Mutating a minibinder against a YgjP-like metallopeptidase

The target is a YgjP-like metallopeptidase domain-containing protein from the Patescibacteria group, possibly just one domain of it.

Target sequence: MDSNPYAPQGLARFRHRAKHLVLSRLAHYNALYGFRWERVSIRDQRTRWGSCSSTGTLSFNWRIAVIPAELADYVIVHELCHLKHLDHSSDFWAMVERAIPHHRACRRALRQIDRLIASRV

Starting binder: MFDGDGSDRFLDLWFEIWDRLEASFDADFDAAFREVERSSLSEEEKRFFREDLELYRQFYRIWKRARA

Predicted complex (target, then binder):
């Protein structure tokens, strides 16, 4: 079964909304960090909410536009912080925590949401 | 329902409801379901929308529990 019930036209609308959300929230949180990224990409990867390449591309699942706002913000800040730290060291998490104090709860919630999405046929 | 005028109306309503859910303090899914039922969408579109809303209601329940 196709994992996207909205077909190509609907997916384009969700991708557009997701990119607008991400660009807006990146600008908001980056006031705290002052980082620079090269590109923002919206993807349909079932196993990832976001990623950051070594060349400065920030990538996000389009589903970021359809989860609770605090969880979306966590994903965005998580990838933003990867511009400074590519690993998940204590320094990385300390940086995330500056913007998202409840990041552990966000991680737990996103893991459960992933399981719920994966269990639907 | 994947293209044409009906598809556009479906997505317009979907995002209007989603914006209100995100703006409200206590994401009012009951009001969202009521808006779907009184809309001019086809019954097939309403069934699909109800399934979406139920899925997203579960996302909010998961987040509430994780935050507690």
């Amino acid at each position: 079964m196709d994992s996207n019930p909205y077909a190509p036209q609907g997916l384009a609308r969700f991708r557009h909304r997701a990119k607008h959300l991400v660009l807006s929230r990146l600008a908001h949180y980056n006031a705290l960090y002052g980082f620079r990224w090269e590109r923002v990409s919206i993807r349909d990867q079932r196993t990832r909410w976001g990623s950051c390449s070594s060349t400065g591309t920030l990538s996000f699942n389009w589903r970021i536009a359809v989860i609770p706002a605090e969880l979306a913000d966590y994903v965005i800040v998580h990838e933003l912080c990867h511009l400074k730290h590519l690993d998940h060291s204590s320094d990385f998490w300390a940086m995330v925590e500056r913007a998202i104090p409840h990041h552990r709860a966000c991680r737990r919630a996103l893991r459960q949401i992933d399981r719920l999405i994966a269990s639907r046929v | 329902m994947f293209d044409g005028d009906g598809s556009d109306r479906f997505l317009d309503l979907w995002f209007e409801i989603w914006d209100r859910l995100e703006a409200s303090f206590d994401a009012d899914f009951d009001a969202a379901f009521r808006e779907v039922e009184r809309s001019s969408l086809s019954e097939e579109e309403k069934r699909f929308f109800r399934e979406d809303l139920e899925l997203y209601r579960q996302f909010y329940r998961i987040w509430k529990r994780a935050r507690a």

All structures and binding outcomes here are computer predictions, not measurements.

1. Problem: The template, meaning the best design so far, is initially the starting binder. Is its E22D candidate worth synthesizing for tighter binding? Solution: Probably not; predicted binding looks unchanged, so the template stays. Glu22, in binder helix 1, only grazes target Ile67 and Ala69, and the shorter Asp still grazes Ala69. The mutation keeps the charge and gives up very little.

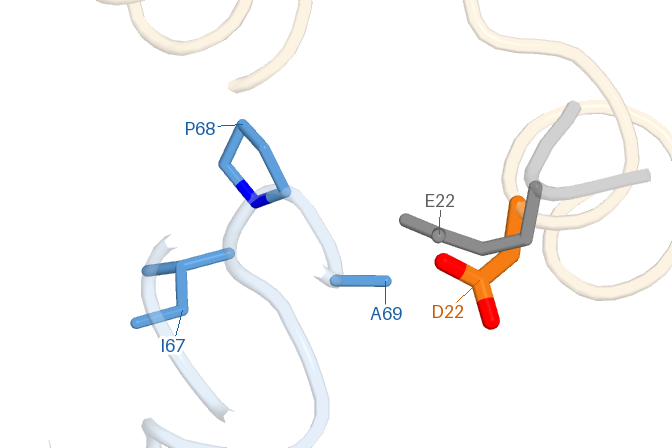
E22D near target Ile67, Pro68 and Ala69, with the old side chain in gray, the new one in orange and target residues in blue. Throughout, dashed lines are the polar contacts of just the one model drawn; the text goes by what most predictions agree on, which may be fewer bonds.

2. Problem: Does F59L gain or lose predicted affinity compared with the template? Solution: It loses predicted affinity and is dropped. Phe59, in binder helix 3, lies against a hydrophobic patch formed by target Ile67, Pro68, Ile113, Leu116 and Ile117. Leu keeps only Ile113 and Leu116. It is also nonpolar, but seems too small to span the patch.

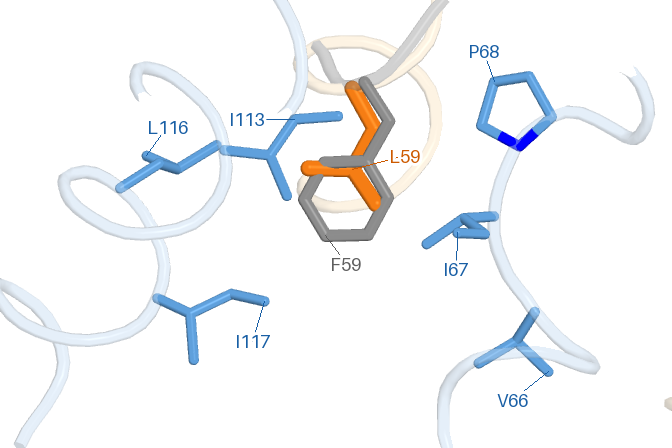
F59L among target Val66, Ile67, Pro68, Ile113, Leu116 and Ile117.

3. Problem: Classify D3W as affinity-enhancing, affinity-reducing or neutral in the prediction. Solution: Neutral as predicted, leaving the template in place. Binder position 3 is in a loop near the N terminus, where neither Asp nor Trp makes lasting contact with the target. A large aromatic ring presumably adds little without a surface to cover.

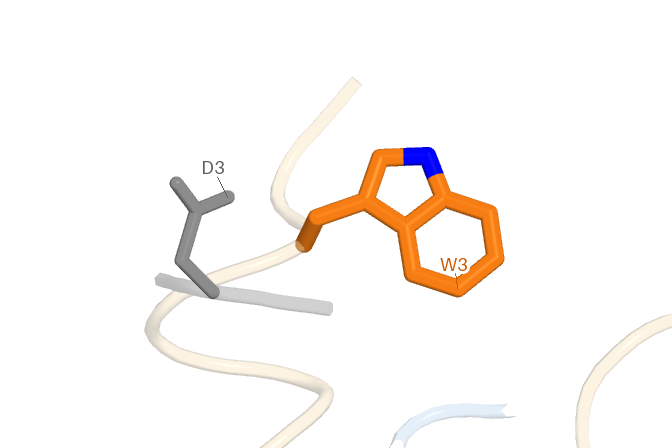
D3W, with the old binder laid onto the new pose and no target residue close enough to draw.

4. Problem: If tighter binding is the goal, is W63F worth making? Solution: No, it is predicted to bind worse and is set aside. Trp63, in binder helix 3, rests on target Pro68, Glu70, Leu71, Ala105, Cys106 and Ala109. Phe lets go of Ala105 and Cys106, and a new contact between binder Arg67 and target His102 does not compensate. The larger indole ring probably fills this site better.

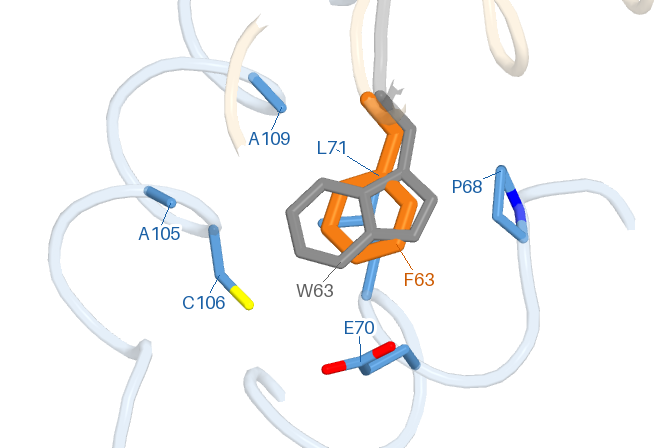
W63F with target Pro68, Glu70, Leu71, Ala105, Cys106 and Ala109.

5. Problem: Explain whether L55F is expected to gain or lose affinity relative to the template. Solution: It gains predicted affinity and becomes the template. Leu55, in binder helix 3, touches target Leu116 and Arg120; Phe keeps both and also reaches Ile117. Elsewhere, binder Leu11 meets target Gln9, binder Ile62 meets target Leu116, and binder Glu22 forms a salt bridge with target Arg17. The broader ring likely covers more hydrophobic surface, though these other changes may contribute.

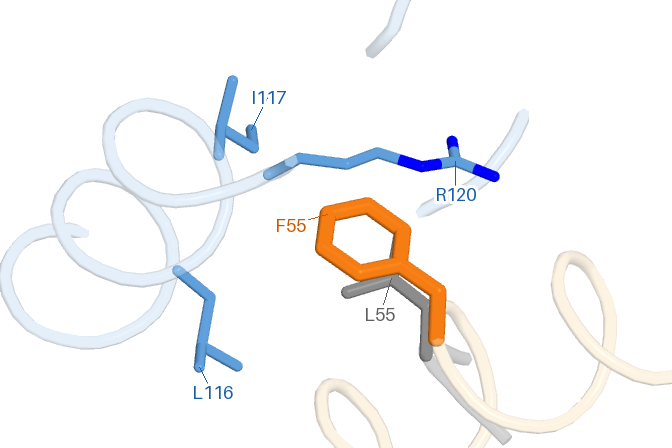
L55F beside target Leu116, Ile117 and Arg120.

6. Problem: Is the predicted effect of A66Y affinity-enhancing, affinity-reducing or neutral? Solution: Neutral in the prediction, so it is not adopted. Ala66, late in binder helix 3, touches target Ala109 and hydrogen-bonds through its backbone to target Arg108. Tyr lies against Arg108, Ala109 and Gln112 but lacks that bond. The added packing may simply offset the loss.

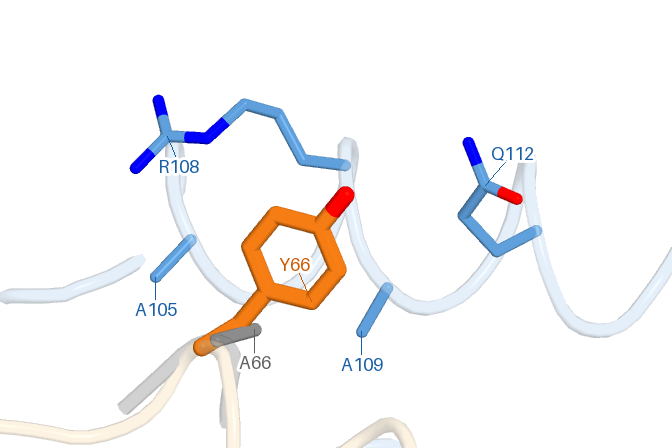
A66Y near target Ala105, Arg108, Ala109 and Gln112.

7. Problem: Would R67Q be worth synthesizing to tighten binding? Solution: Probably not; computed binding is about the same, and the template keeps Arg. Arg67, at the end of binder helix 3, forms a salt bridge with target Glu70, whereas uncharged Gln has no persistent target contact. The bridge appears dispensable, perhaps because water competes well for charges at an interface's edge.

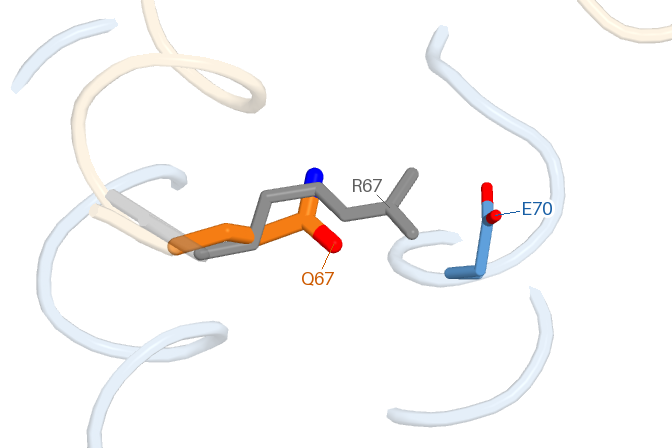
R67Q and target Glu70.

8. Problem: Does the D8S candidate gain or lose modelled affinity? Solution: Neither; modelled affinity is conserved, and the template stands. Asp8, in binder helix 1, hydrogen-bonds to target Gln9, which the shorter Ser only brushes. This bond too seems to contribute little.

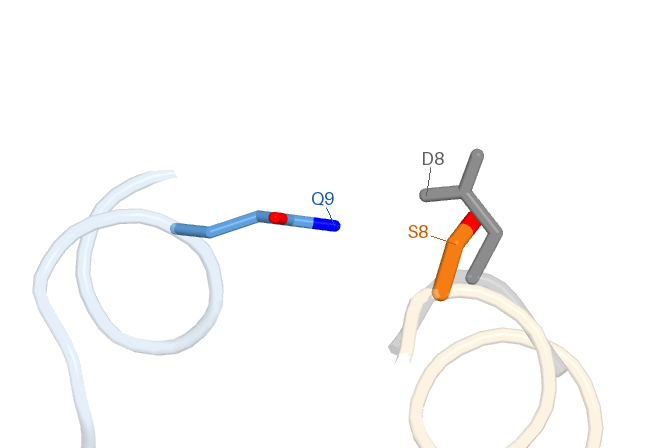
D8S and target Gln9.

9. Problem: Classify F55I by its predicted effect on affinity. Solution: It is predicted to be affinity-reducing, so Phe stays. Binder Phe55 covers target Leu116, Ile117 and Arg120; Ile keeps only Arg120 and picks up target Met1. The salt bridge from binder Glu22 to target Arg17 also goes, as does binder Ile62's contact with target Leu116. Ile branches close to the backbone and probably lacks the reach this site needs.

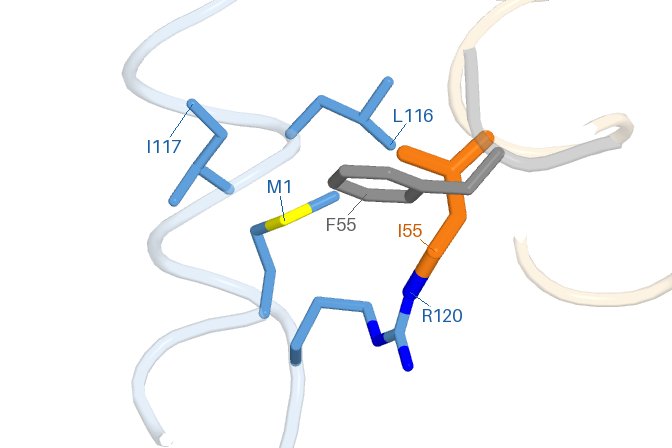
F55I with target Met1, Leu116, Ile117 and Arg120.

10. Problem: Is W63K worth synthesizing in search of tighter binding? Solution: No, it is predicted to bind far worse and is discarded. In the template, binder Trp63 fills the site between target Pro68, Leu71, Ala105, Cys106 and Ala109 and hydrogen-bonds to target Glu70. The Lys candidate cannot be placed reliably, so its contacts are unknown. A flexible, charged chain is plausibly a poor substitute for a broad ring, even with Glu70 nearby.

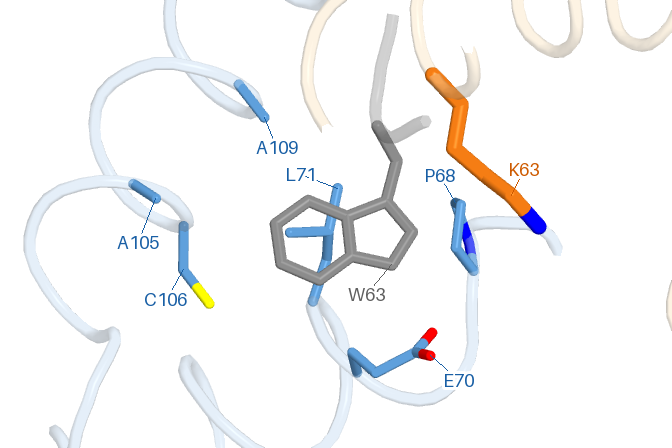
W63K at the site of target Pro68, Glu70, Leu71, Ala105, Cys106 and Ala109.

11. Problem: Compared with the template, is F25E expected to gain or lose affinity? Solution: It gains predicted affinity and becomes the template, carrying L55F with it. Neither Phe nor Glu at this binder loop position holds a contact with the target. Elsewhere, binder Phe59 gains target Val66 and binder Tyr60 gains target Ile67, while binder Trp18 loses its hydrogen bond to the backbone of target Ala65. The effect may be indirect; the contacts do not clearly explain it.

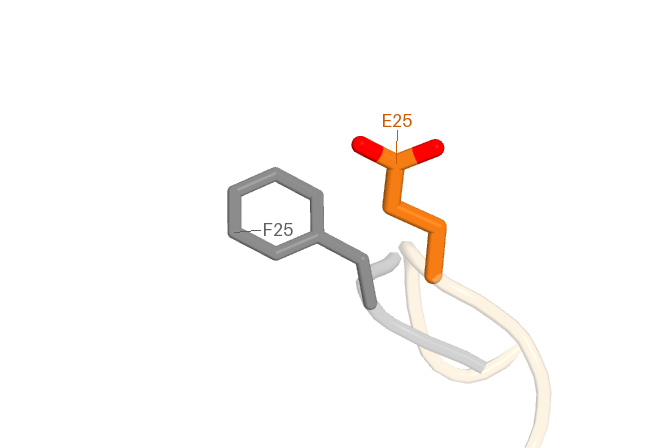
F25E, with no target residue near enough to draw.

12. Problem: Would you predict F55V to be affinity-enhancing, affinity-reducing or neutral? Solution: Strongly affinity-reducing in the prediction, so it is dropped. Val at binder position 55 retains target Arg120 but abandons Leu116 and Ile117. Binder Phe59 also loses target Val66, and binder Asp5 loses its packing and backbone hydrogen bond with target Ala7. With Leu and Ile also trailing Phe, this suggests that reaching the hydrophobic patch matters more than being nonpolar alone.

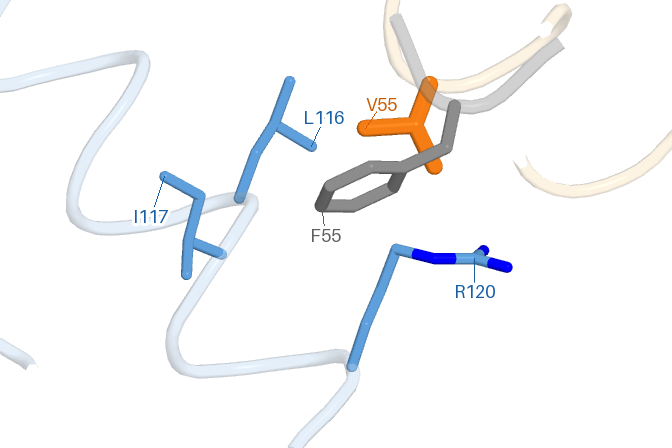
F55V beside target Leu116, Ile117 and Arg120.

13. Problem: On the L55F/F25E template, is F59L worth making for tighter binding? Solution: No, it is again predicted to bind worse, and Phe stays. Binder Phe59 now touches target Val66, Ile67, Ile113, Leu116 and Ile117, whereas Leu reaches only Ile67, Pro68 and Ile113. Binder Trp14 and Trp18 gain contacts around target Ala65 to Ile67, but binder Asp5 and Leu11 lose target Ala7 and Gln9, respectively. Leu again seems unable to cover the whole patch.

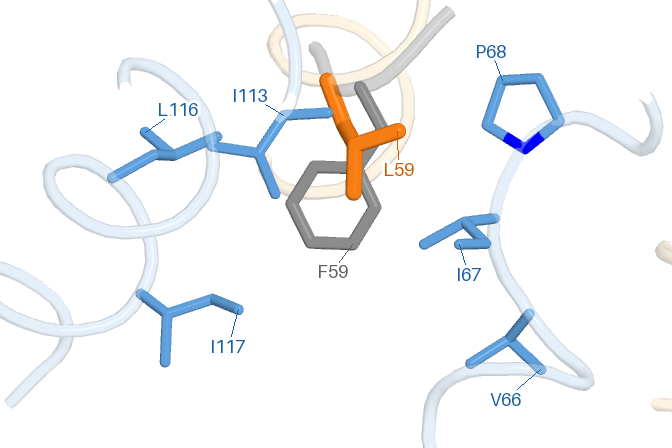
F59L with target Val66, Ile67, Pro68, Ile113, Leu116 and Ile117.

14. Problem: Explain whether L11Q gains or loses computed affinity. Solution: It loses a great deal of computed affinity and is not kept. Leu11, in binder helix 1, nestles against target Gln9, Gly10 and Arg13. Gln adds a hydrogen bond to Arg13 but leaves Gly10. Binder Asp5 and Asp52 lose their hydrogen bonds to target Ala7 and Tyr6, respectively, although binder Phe10 and Glu45 now touch Tyr6. A polar amide apparently cannot replace close nonpolar packing here.

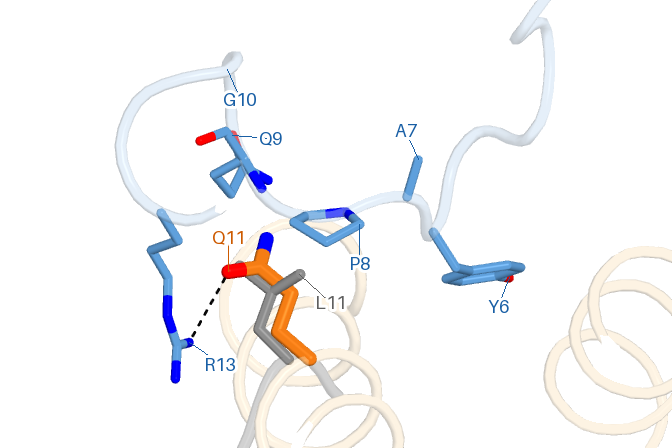
L11Q along the target stretch from Tyr6 to Gly10, with Arg13.

15. Problem: Classify Y60N as predicted to enhance, reduce or preserve affinity. Solution: It is predicted to reduce affinity sharply, so the template is unchanged. Tyr60, in binder helix 3, lies against target Ile67 and Pro68, while Asn merely skims Pro68. Neighboring binder Phe59 loses target Val66 as well. Aromatic rings pack well on proline, and a small polar amide likely leaves this nonpolar loop poorly covered.

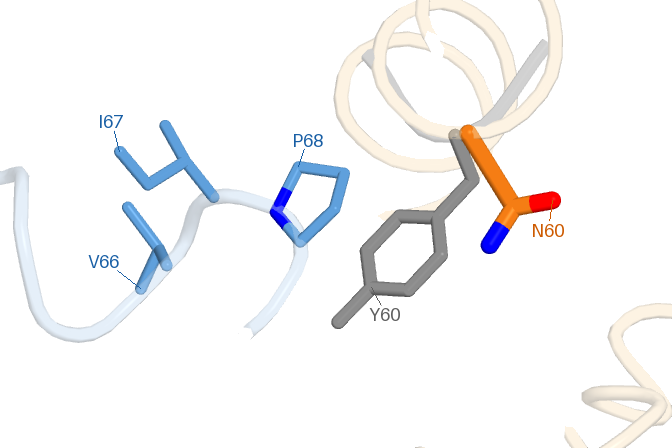
Y60N near target Val66, Ile67 and Pro68.

16. Problem: Does F59W merit synthesis as a tighter binder? Solution: No, its predicted binding is far worse, and it is set aside. Trp at binder position 59 keeps target Val66, Ile67, Ile113 and Ile117, but trades Leu116 for Arg63. The contacts alone hardly explain so large a drop. Since the smaller Leu also falls short, the site probably selects for the size and shape of Phe.

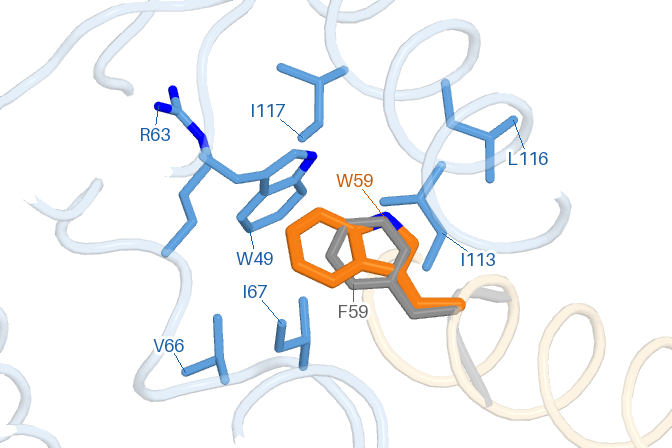
F59W among target Trp49, Arg63, Val66, Ile67, Ile113, Leu116 and Ile117.

17. Problem: Is L11N predicted to gain or lose affinity against the template? Solution: It loses predicted affinity heavily and is discarded. Where binder Leu11 sits firmly on target Gln9, Gly10 and Arg13, Asn makes only glancing contact with Tyr6, Ala7, Gly10 and Arg13. Binder Asp5 again releases target Ala7. Both amides fare badly despite their different lengths, which points to a need for a hydrophobic side chain.

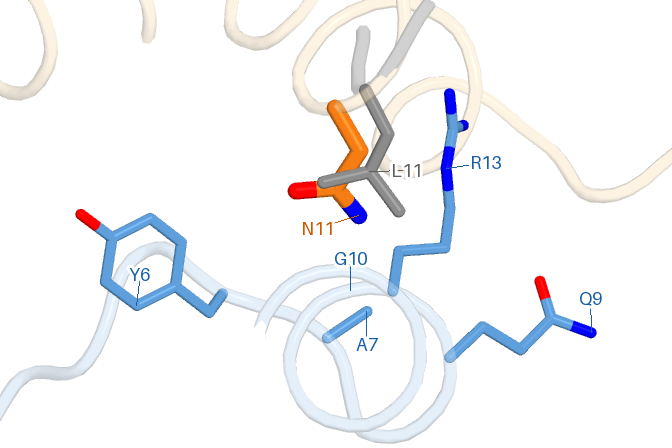
L11N near target Tyr6, Ala7, Gln9, Gly10 and Arg13.

18. Problem: Is F15I expected to be affinity-enhancing, affinity-reducing or neutral? Solution: Affinity-reducing in the prediction, so Phe stays. Phe15, in binder helix 1, lies against target Arg13, Phe14 and Arg17, but Ile keeps only Arg17. Nearby contacts shift too, with binder Leu11 trading target Gln9 for the target's own Leu11. A flat ring can stack with both aromatic and arginine side chains, which likely suits this surface better than a branched chain.

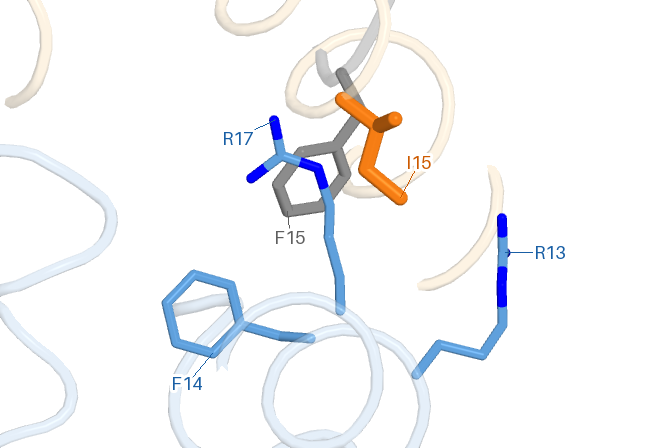
F15I with target Arg13, Phe14 and Arg17.

The best design overall is L55F/F25E, predicted to bind far better than the starting binder, with a confidently modelled interface.

Final binder: MFDGDGSDRFLDLWFEIWDRLEASEDADFDAAFREVERSSLSEEEKRFFREDLEFYRQFYRIWKRARA

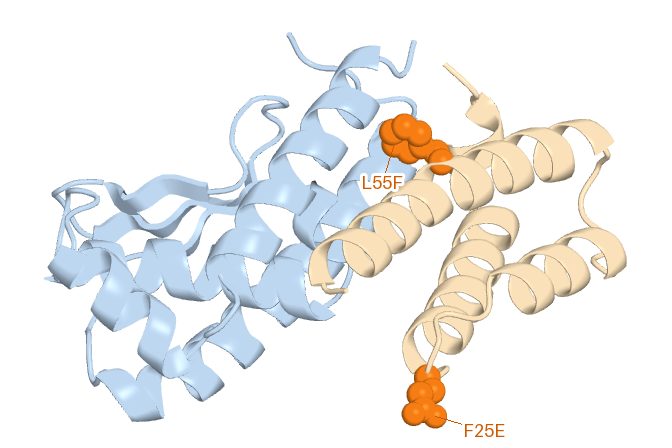
The final complex, with the target in pale blue, the binder in pale orange and the side chains that differ from the start as orange spheres.

The predictions favor well-fitted hydrophobic side chains on binder helices 1 and 3. In helix 3, they favor Phe55 against target Leu116, Ile117 and Arg120; Phe59 between the target's Val66 and Ile67 and its Ile113 to Ile117 stretch; Tyr60 on target Ile67 and Pro68; and Trp63 in the site around target Leu71 and Cys106. In helix 1, they favor Leu11 against target Gly10 and Arg13, and Phe15 against target Arg13, Phe14 and Arg17. Glu is preferred to Phe at binder position 25, for unclear reasons.

The modelled interface also has salt bridges from binder Asp12, Asp19 and Glu22 to target Arg13 and Arg17, and hydrogen bonds from binder Asp52 and Tyr56 to target Tyr6, though their individual worth remains untested. Binder positions 3, 8, 66 and 67 tolerate the mutations tried without predicted gain. The predictions argue against shrinking the interface aromatics, putting polar or charged residues at binder positions 11, 60 or 63, and enlarging Phe59 to Trp.